Stepwise changes to a nanobody against a DNA ligase domain

The surface covered by this nanobody was a largely helical face of the NAD-dependent DNA ligase adenylation domain-containing protein from Eubacteriales, where aromatic and aliphatic side chains lay among charged ones. All structures and outcomes described here were computed, and none was checked by experiment.

Target sequence: MKTEEWQEKAAFIDKLRELTDRLNRCRAAYEAHTPLVSDEVYDILFSDLQTLESWLGLRMKNSPTKKGNHLV

Starting nanobody, numbered sequentially along the chain: EVQLVESGGGVVQPGGSLRLSCAASGFTISGYAMYWYRQAAGIERELIARILGGTLIYYVDSVKGRFTISRDNSENTMYLQMNSLRAEDTGLYYCAKSLYANGFSSGRIWGQGTLVTVSS

Here is the predicted structure of the unmutated complex.
Amino acid sequence: MKTEEWQEKAAFIDKLRELTDRLNRCRAAYEAHTPLVSDEVYDILFSDLQTLESWLGLRMKNSPTKKGNHLV
Amino acid sequence: EVQLVESGGGVVQPGGSLRLSCAASGFTISGYAMYWYRQAAGIERELIARILGGTLIYYVDSVKGRFTISRDNSENTMYLQMNSLRAEDTGLYYCAKSLYANGFSSGRIWGQGTLVTVSS
């Protein structure tokens, strides 16, 4: 149950943190007119973060996927 | 009916390459974690690679840099590109899907396996 499941979950939690930070950096760079990634790559990473948040049932406080932080 | 069918196994010399396929039916692979496992004689089935989403990929250390997991959602098929094969890579290779789309579980739905033999 057990060890494999916990290791898999821990690895995904690490990924969740990593993706949240990366997407926030990508958004900040885009707003500064120095985009780090293409729109297509950004959309893939954003979708992966949403998938991972759903899979884990977790969301970081600073997640770019939070509804209350809509920006134009 | 949920099915996973592996293909592409065979006999290859050390240093050779093989590409395994896992054709899925009865579900859409993009919604699930998808896995490759292998089982050699006398050894427990070992997770060797996992893919979730577009970029959420895991490899066991012994295959990093040699094996590449990927999937083609339009063909509902997952792949394992195996390069620089070694004798210790010999075994039955299984694809698997997570039991649920949105939850952790030890449950898997398994394919029947495809045999890979690395022999001089």

At the start, the binder's CDR2 lay against target Phe12, Asp48 and Trp55, while CDR1 and CDR3 also reached Trp55. Binder Tyr35, Arg50 and Arg108 surrounded target Glu8. Each round modified the best design so far, called the incumbent.

Round 1 tried G54Q in CDR2, where the glycine backbone hydrogen-bonded to target Asp48. The change was predicted to help binding and was kept. Gln54 preserved that bond and also rested against target Ile44, so the gain probably came from covering surface that glycine could not reach.

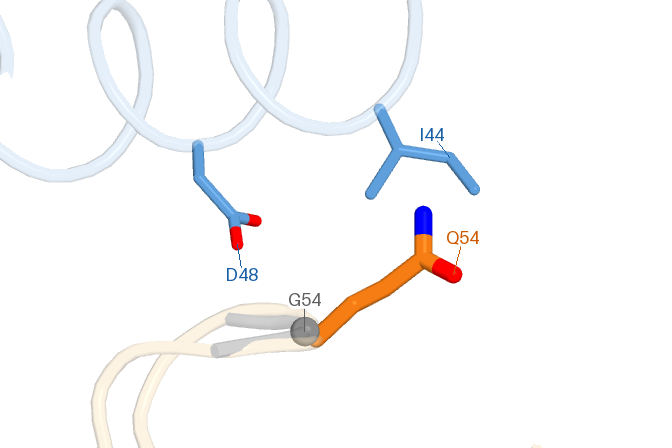
G54Q beside target Ile44 and Asp48, with the old residue gray, the new one orange and target residues blue. Each close-up shows one of several predicted models, with close polar atoms joined by dashes; the description keeps to bonds found in a majority of the models.

Round 2 tried Y100W in CDR3, where the tyrosine only grazed target Trp55. The model flagged it as probably indistinguishable from the incumbent, so Tyr100 stayed. Tryptophan made the same marginal contact, and its larger ring apparently found nothing more to cover.

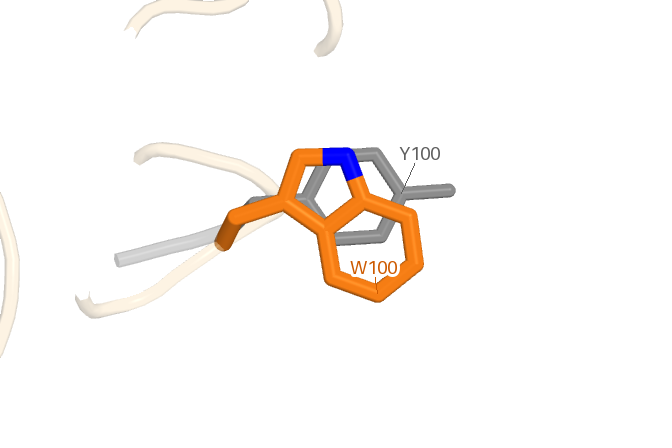
Y100W, with no target residue near enough to be drawn.

Round 3 tried L52S in CDR2, replacing a leucine nestled against target Phe12, Thr51 and Trp55. Swapping in serine left a far weaker predicted binder, which was dropped. It could not be placed reliably on the target. A small polar side chain likely left this hydrophobic patch unfilled.

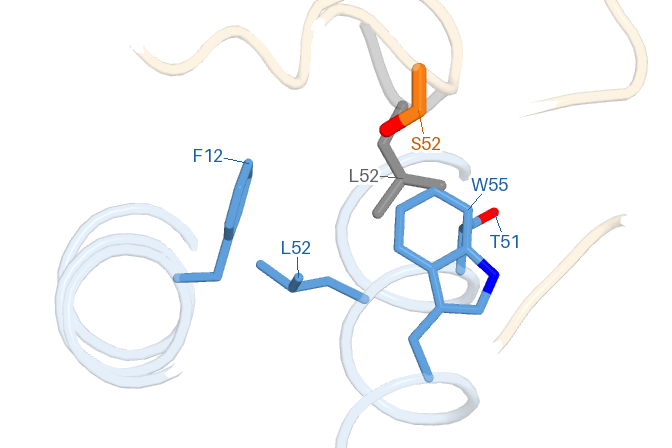
L52S among target Phe12, Thr51, Leu52 and Trp55.

Round 4 tried L56E in CDR2, where the leucine lay against target Lys15, Asp48 and Leu52. After this change, the binder was expected to hold on far more loosely, and the incumbent stood. No dependable binding arrangement emerged. Although glutamate might have paired with Lys15, it probably sacrificed nonpolar contact and was repelled by Asp48.

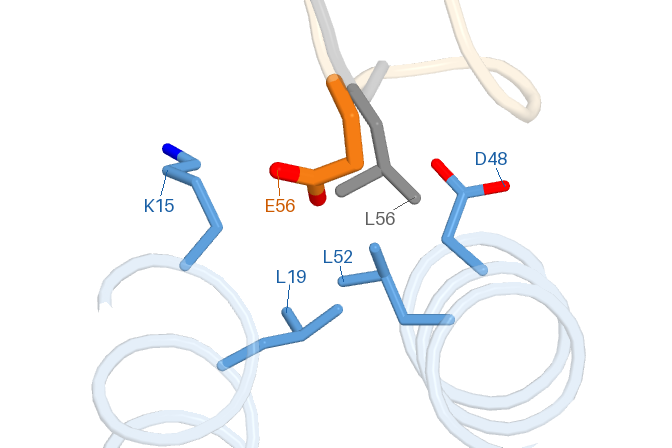
L56E near target Lys15, Leu19, Asp48 and Leu52.

Round 5 tried L52R, returning to the leucine that met target Phe12, Thr51 and Trp55. The change hurt predicted binding badly and was discarded, with no trustworthy placement. Since both a small polar residue and a long charged one fared poorly, this site seemed to need a hydrophobic side chain.

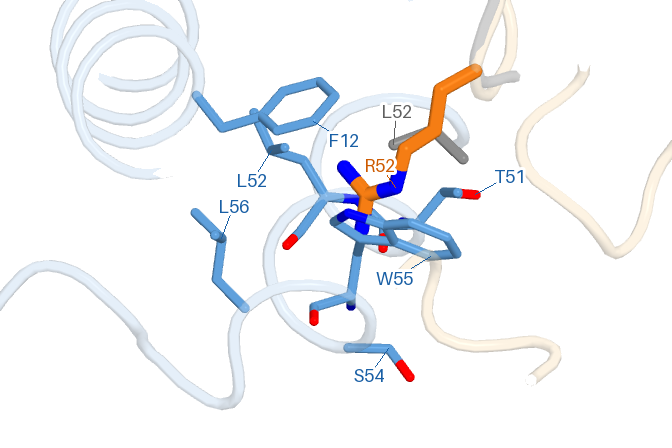
L52R laid onto the earlier design's pose, near target Phe12, Thr51 and Trp55.

Round 6 tried Y100L at the tyrosine skimming target Trp55. This variant was flagged as probably binding like the incumbent and was not adopted. Leucine was equally peripheral, suggesting that position 100 contributed little, whether aromatic or aliphatic.

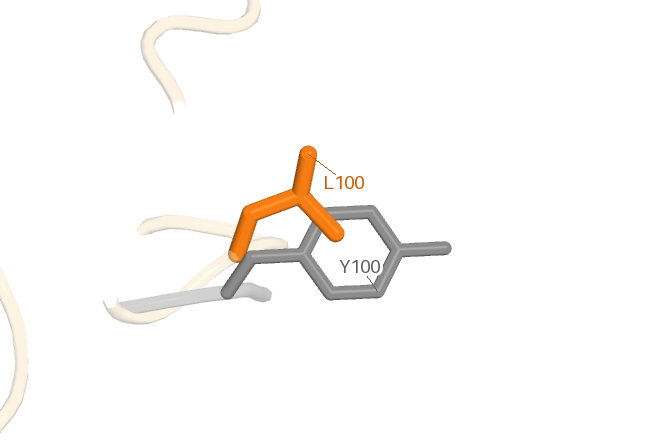
Y100L, with no target residue within drawing distance.

Round 7 combined R50S and Y58F in CDR2. Arg50 had formed a salt bridge with target Glu8 and touched Phe12, while Tyr58 had no consistent contact. Swapping in the pair gave a stronger predicted binder, and both were carried forward. Ser50 hydrogen-bonded to Glu8, and Phe58 settled against target Gln7, Glu8, Ala11 and Phe12.

Binder Tyr35 and Arg108 lost their links to Glu8. In the framework, Tyr37 gained a hydrogen bond to target Glu5, Arg45 gained a backbone hydrogen bond to target Lys2, and Glu46 approached the like-charged target Glu4. Shrinking residue 50 may have let the ring at 58 reach the helix, but neither change was tested alone.

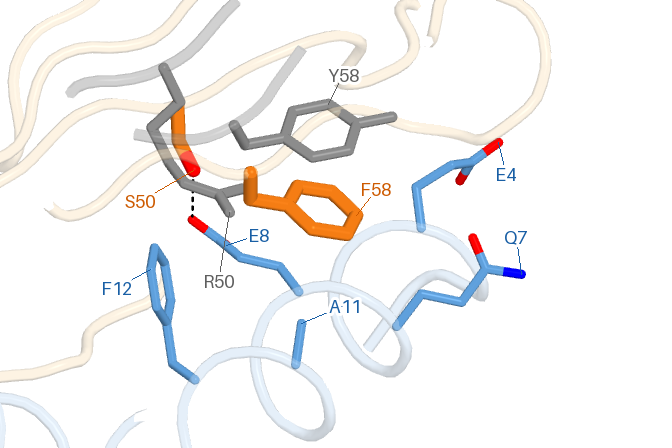
R50S and Y58F with target Glu4, Gln7, Glu8, Ala11 and Phe12.

Round 8 tried F104P in CDR3. The phenylalanine by then touched target Met1 and Trp55 and shared a backbone hydrogen bond with the latter. After the change, the binder was predicted to hold on more tightly and became the incumbent. Pro104 only brushed target Ser54 and Trp55, but binder Ser105 took over the backbone bond. Binder Tyr35 also hydrogen-bonded to Trp55 and Glu44 met target Lys2, although Tyr37 lost its bond to target Glu5. Proline restricts the backbone and may have favored a loop shape that positioned its neighbors better.

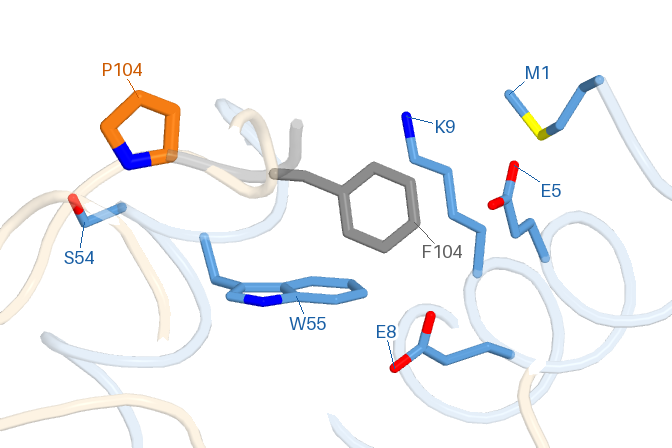
F104P with target Met1, Glu5, Glu8, Lys9, Ser54 and Trp55.

Round 9 combined L56W and F58V. Leu56 had contacted target Asp48 and Leu52, and Phe58 the helix from target Gln7 to Phe12. The changes severely hurt predicted binding and were dropped. The model found no convincing placement. Tryptophan may have been too bulky or valine too short, but their effects could not be separated.

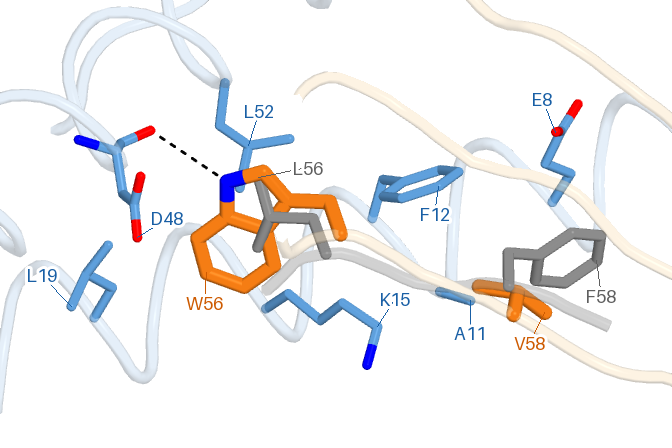
L56W and F58V near target Glu8, Ala11, Phe12, Asp48 and Leu52.

Round 10 tried I57H in CDR2, where isoleucine lightly touched target Phe12. It was flagged as probably looser than the incumbent in the model and set aside. His57 skimmed target Phe12 and Lys15, while binder Ser105 lost its backbone bond and packing with Trp55. The cost may therefore have been indirect, as the local contacts did not explain it.

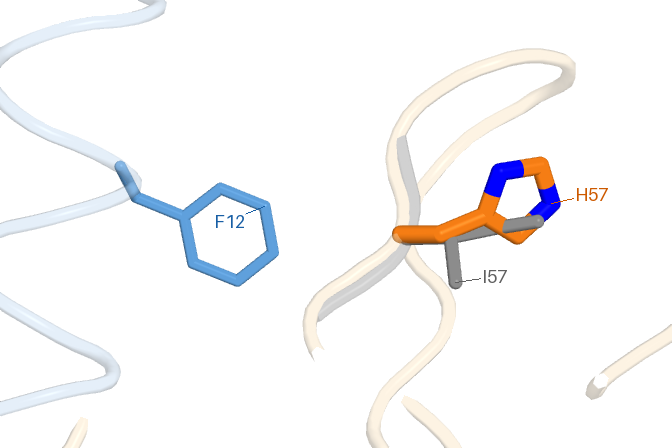
I57H beside target Phe12.

Round 11 tried T55K in CDR2, where threonine hydrogen-bonded to target Asp48 through both backbone and side chain. Swapping in lysine left an about equally good predicted binder, so Thr55 remained. Lys55 kept the backbone bond and leaned on target Ile44, with no salt bridge to Asp48. The added contact perhaps offset the lost side-chain bond.

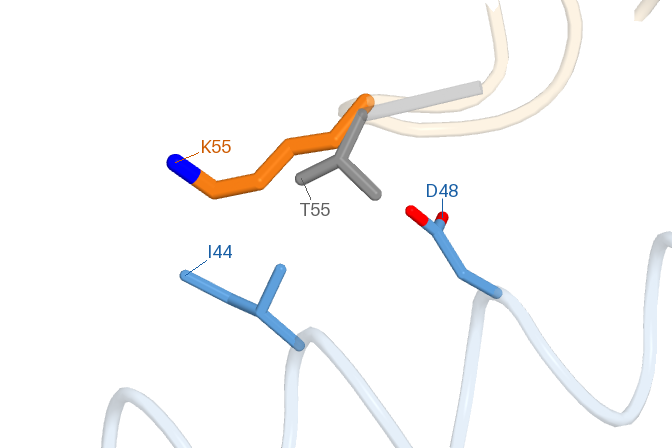
T55K beside target Ile44 and Asp48.

Round 12 tried A33L in CDR1, where alanine sat at the edge of target Trp55. After the change, the modelled hold was far looser, and alanine was retained. Leu33 pressed against target Phe12 and Trp55, and some contacts appeared elsewhere. However, binder Tyr35 and Ser105 lost their hydrogen bonds to Trp55, and Glu44 its packing with target Lys2. The extra bulk likely disturbed a better arrangement.

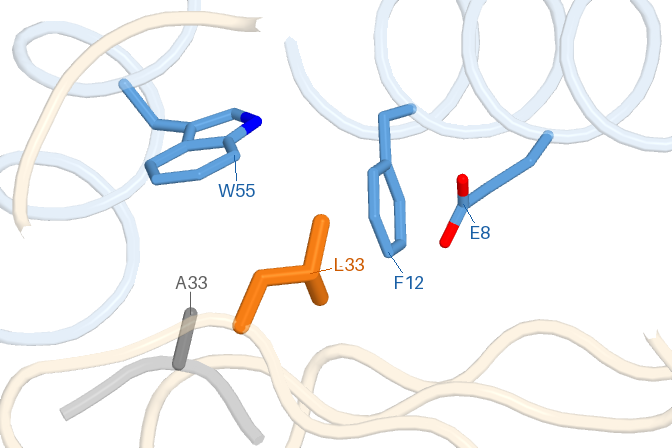
A33L with target Glu8, Phe12 and Trp55.

Round 13 tried S50Y, replacing a serine that hydrogen-bonded to target Glu8 and touched Phe12. The change greatly hurt predicted binding and was rejected. Tyr50 contacted both residues without the hydrogen bond, and the binder shifted. Its Tyr35 switched from Trp55 to Glu8, and Glu44 lost its salt bridge to target Lys2. The ring probably needed more room than the incumbent's arrangement allowed.

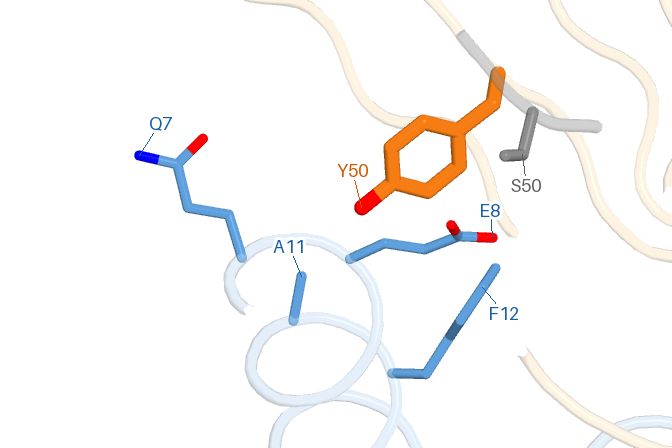
S50Y with target Gln7, Glu8, Ala11 and Phe12.

Round 14 combined S50R and T55G, removing side chains that hydrogen-bonded to target Glu8 and Asp48, respectively. The model flagged the pair as probably far looser, and neither was kept. No reliable complex emerged. Arginine had been accommodated at the start but may no longer have fitted, while glycine may have loosened CDR2. Either or both could have been responsible.

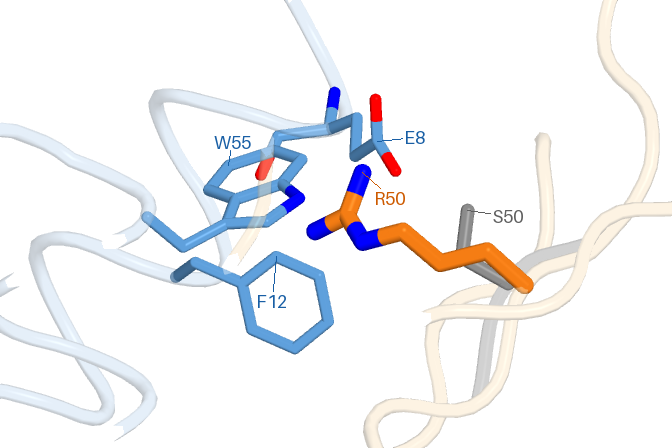
S50R laid onto the earlier design's pose, near target Glu8, Phe12 and Trp55.

Round 15 combined Y35N in CDR1 with G103I in CDR3. Tyr35 had hydrogen-bonded to target Trp55, and Gly103 had brushed Ser54 and Trp55. Swapping in both produced a much weaker predicted binder, which was discarded. Asn35 bonded to target Glu8, Ile103 found no lasting contact, and the binder moved, losing its framework links to target Lys2. A shorter reach at 35 or lost flexibility at 103 might have caused this.

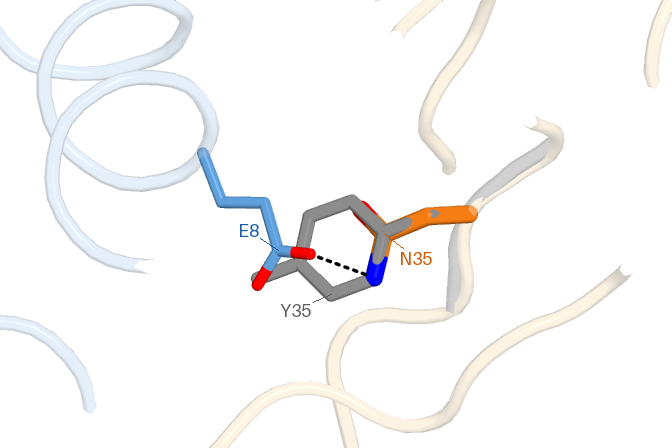
Y35N near target Glu8, with the old binder laid onto the new pose.

Round 16 combined Y35F and I57Y, altering the tyrosine bonded to target Trp55 and the isoleucine grazing Phe12. After these changes, the binder was expected to hold on more loosely, and the incumbent stayed. Phe35 touched Trp55 without a hydrogen bond, Tyr57 only skimmed target Phe12 and Lys15, and binder Ser105 lost its backbone bond. The missing hydroxyl plausibly mattered, but I57H alone had also cost that Ser105 bond, so either change could have contributed.

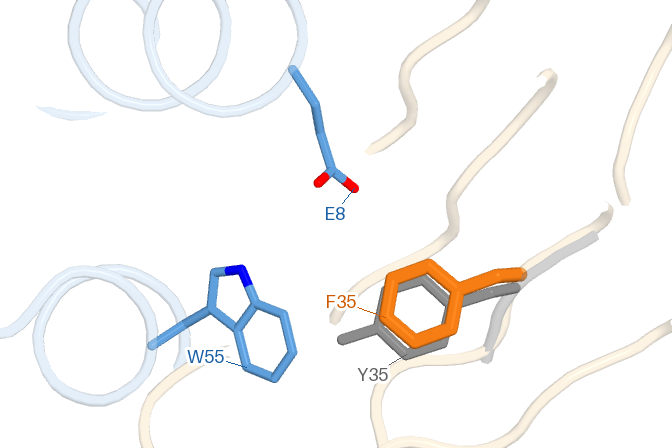
Y35F with target Glu8 and Trp55.

The best design overall carried R50S, G54Q, Y58F and F104P. It was predicted to bind far better than the start, with a confidently modelled interface.

Final sequence: EVQLVESGGGVVQPGGSLRLSCAASGFTISGYAMYWYRQAAGIERELIASILGQTLIFYVDSVKGRFTISRDNSENTMYLQMNSLRAEDTGLYYCAKSLYANGPSSGRIWGQGTLVTVSS

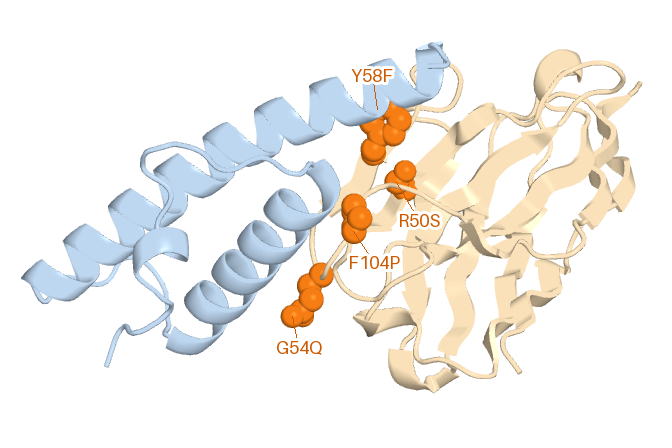
The whole final complex, with the target pale blue, the binder pale orange and side chains that differ from the start as orange spheres.

Against this target, the predictions favored a hydrophobic CDR2 core: binder Leu52 on target Phe12 and Trp55, binder Leu56 on target Leu52, and Phe58 along the Gln7 to Phe12 helix, paired with a small Ser50 bonded to Glu8. Around it, they favored backbone bonds from binder positions 54 and 55 to target Asp48, with Gln54 reaching Ile44. They also favored Pro104, accompanied by hydrogen bonds from binder Tyr35 and Ser105 to Trp55 and framework contacts with target Lys2. Binder position 100 tolerated tryptophan or leucine, and 55 tolerated lysine. The predictions disfavored polar or charged residues at 52, an acid at 56, bulk at 33 or 50, and the ring-bearing replacements tried at 57.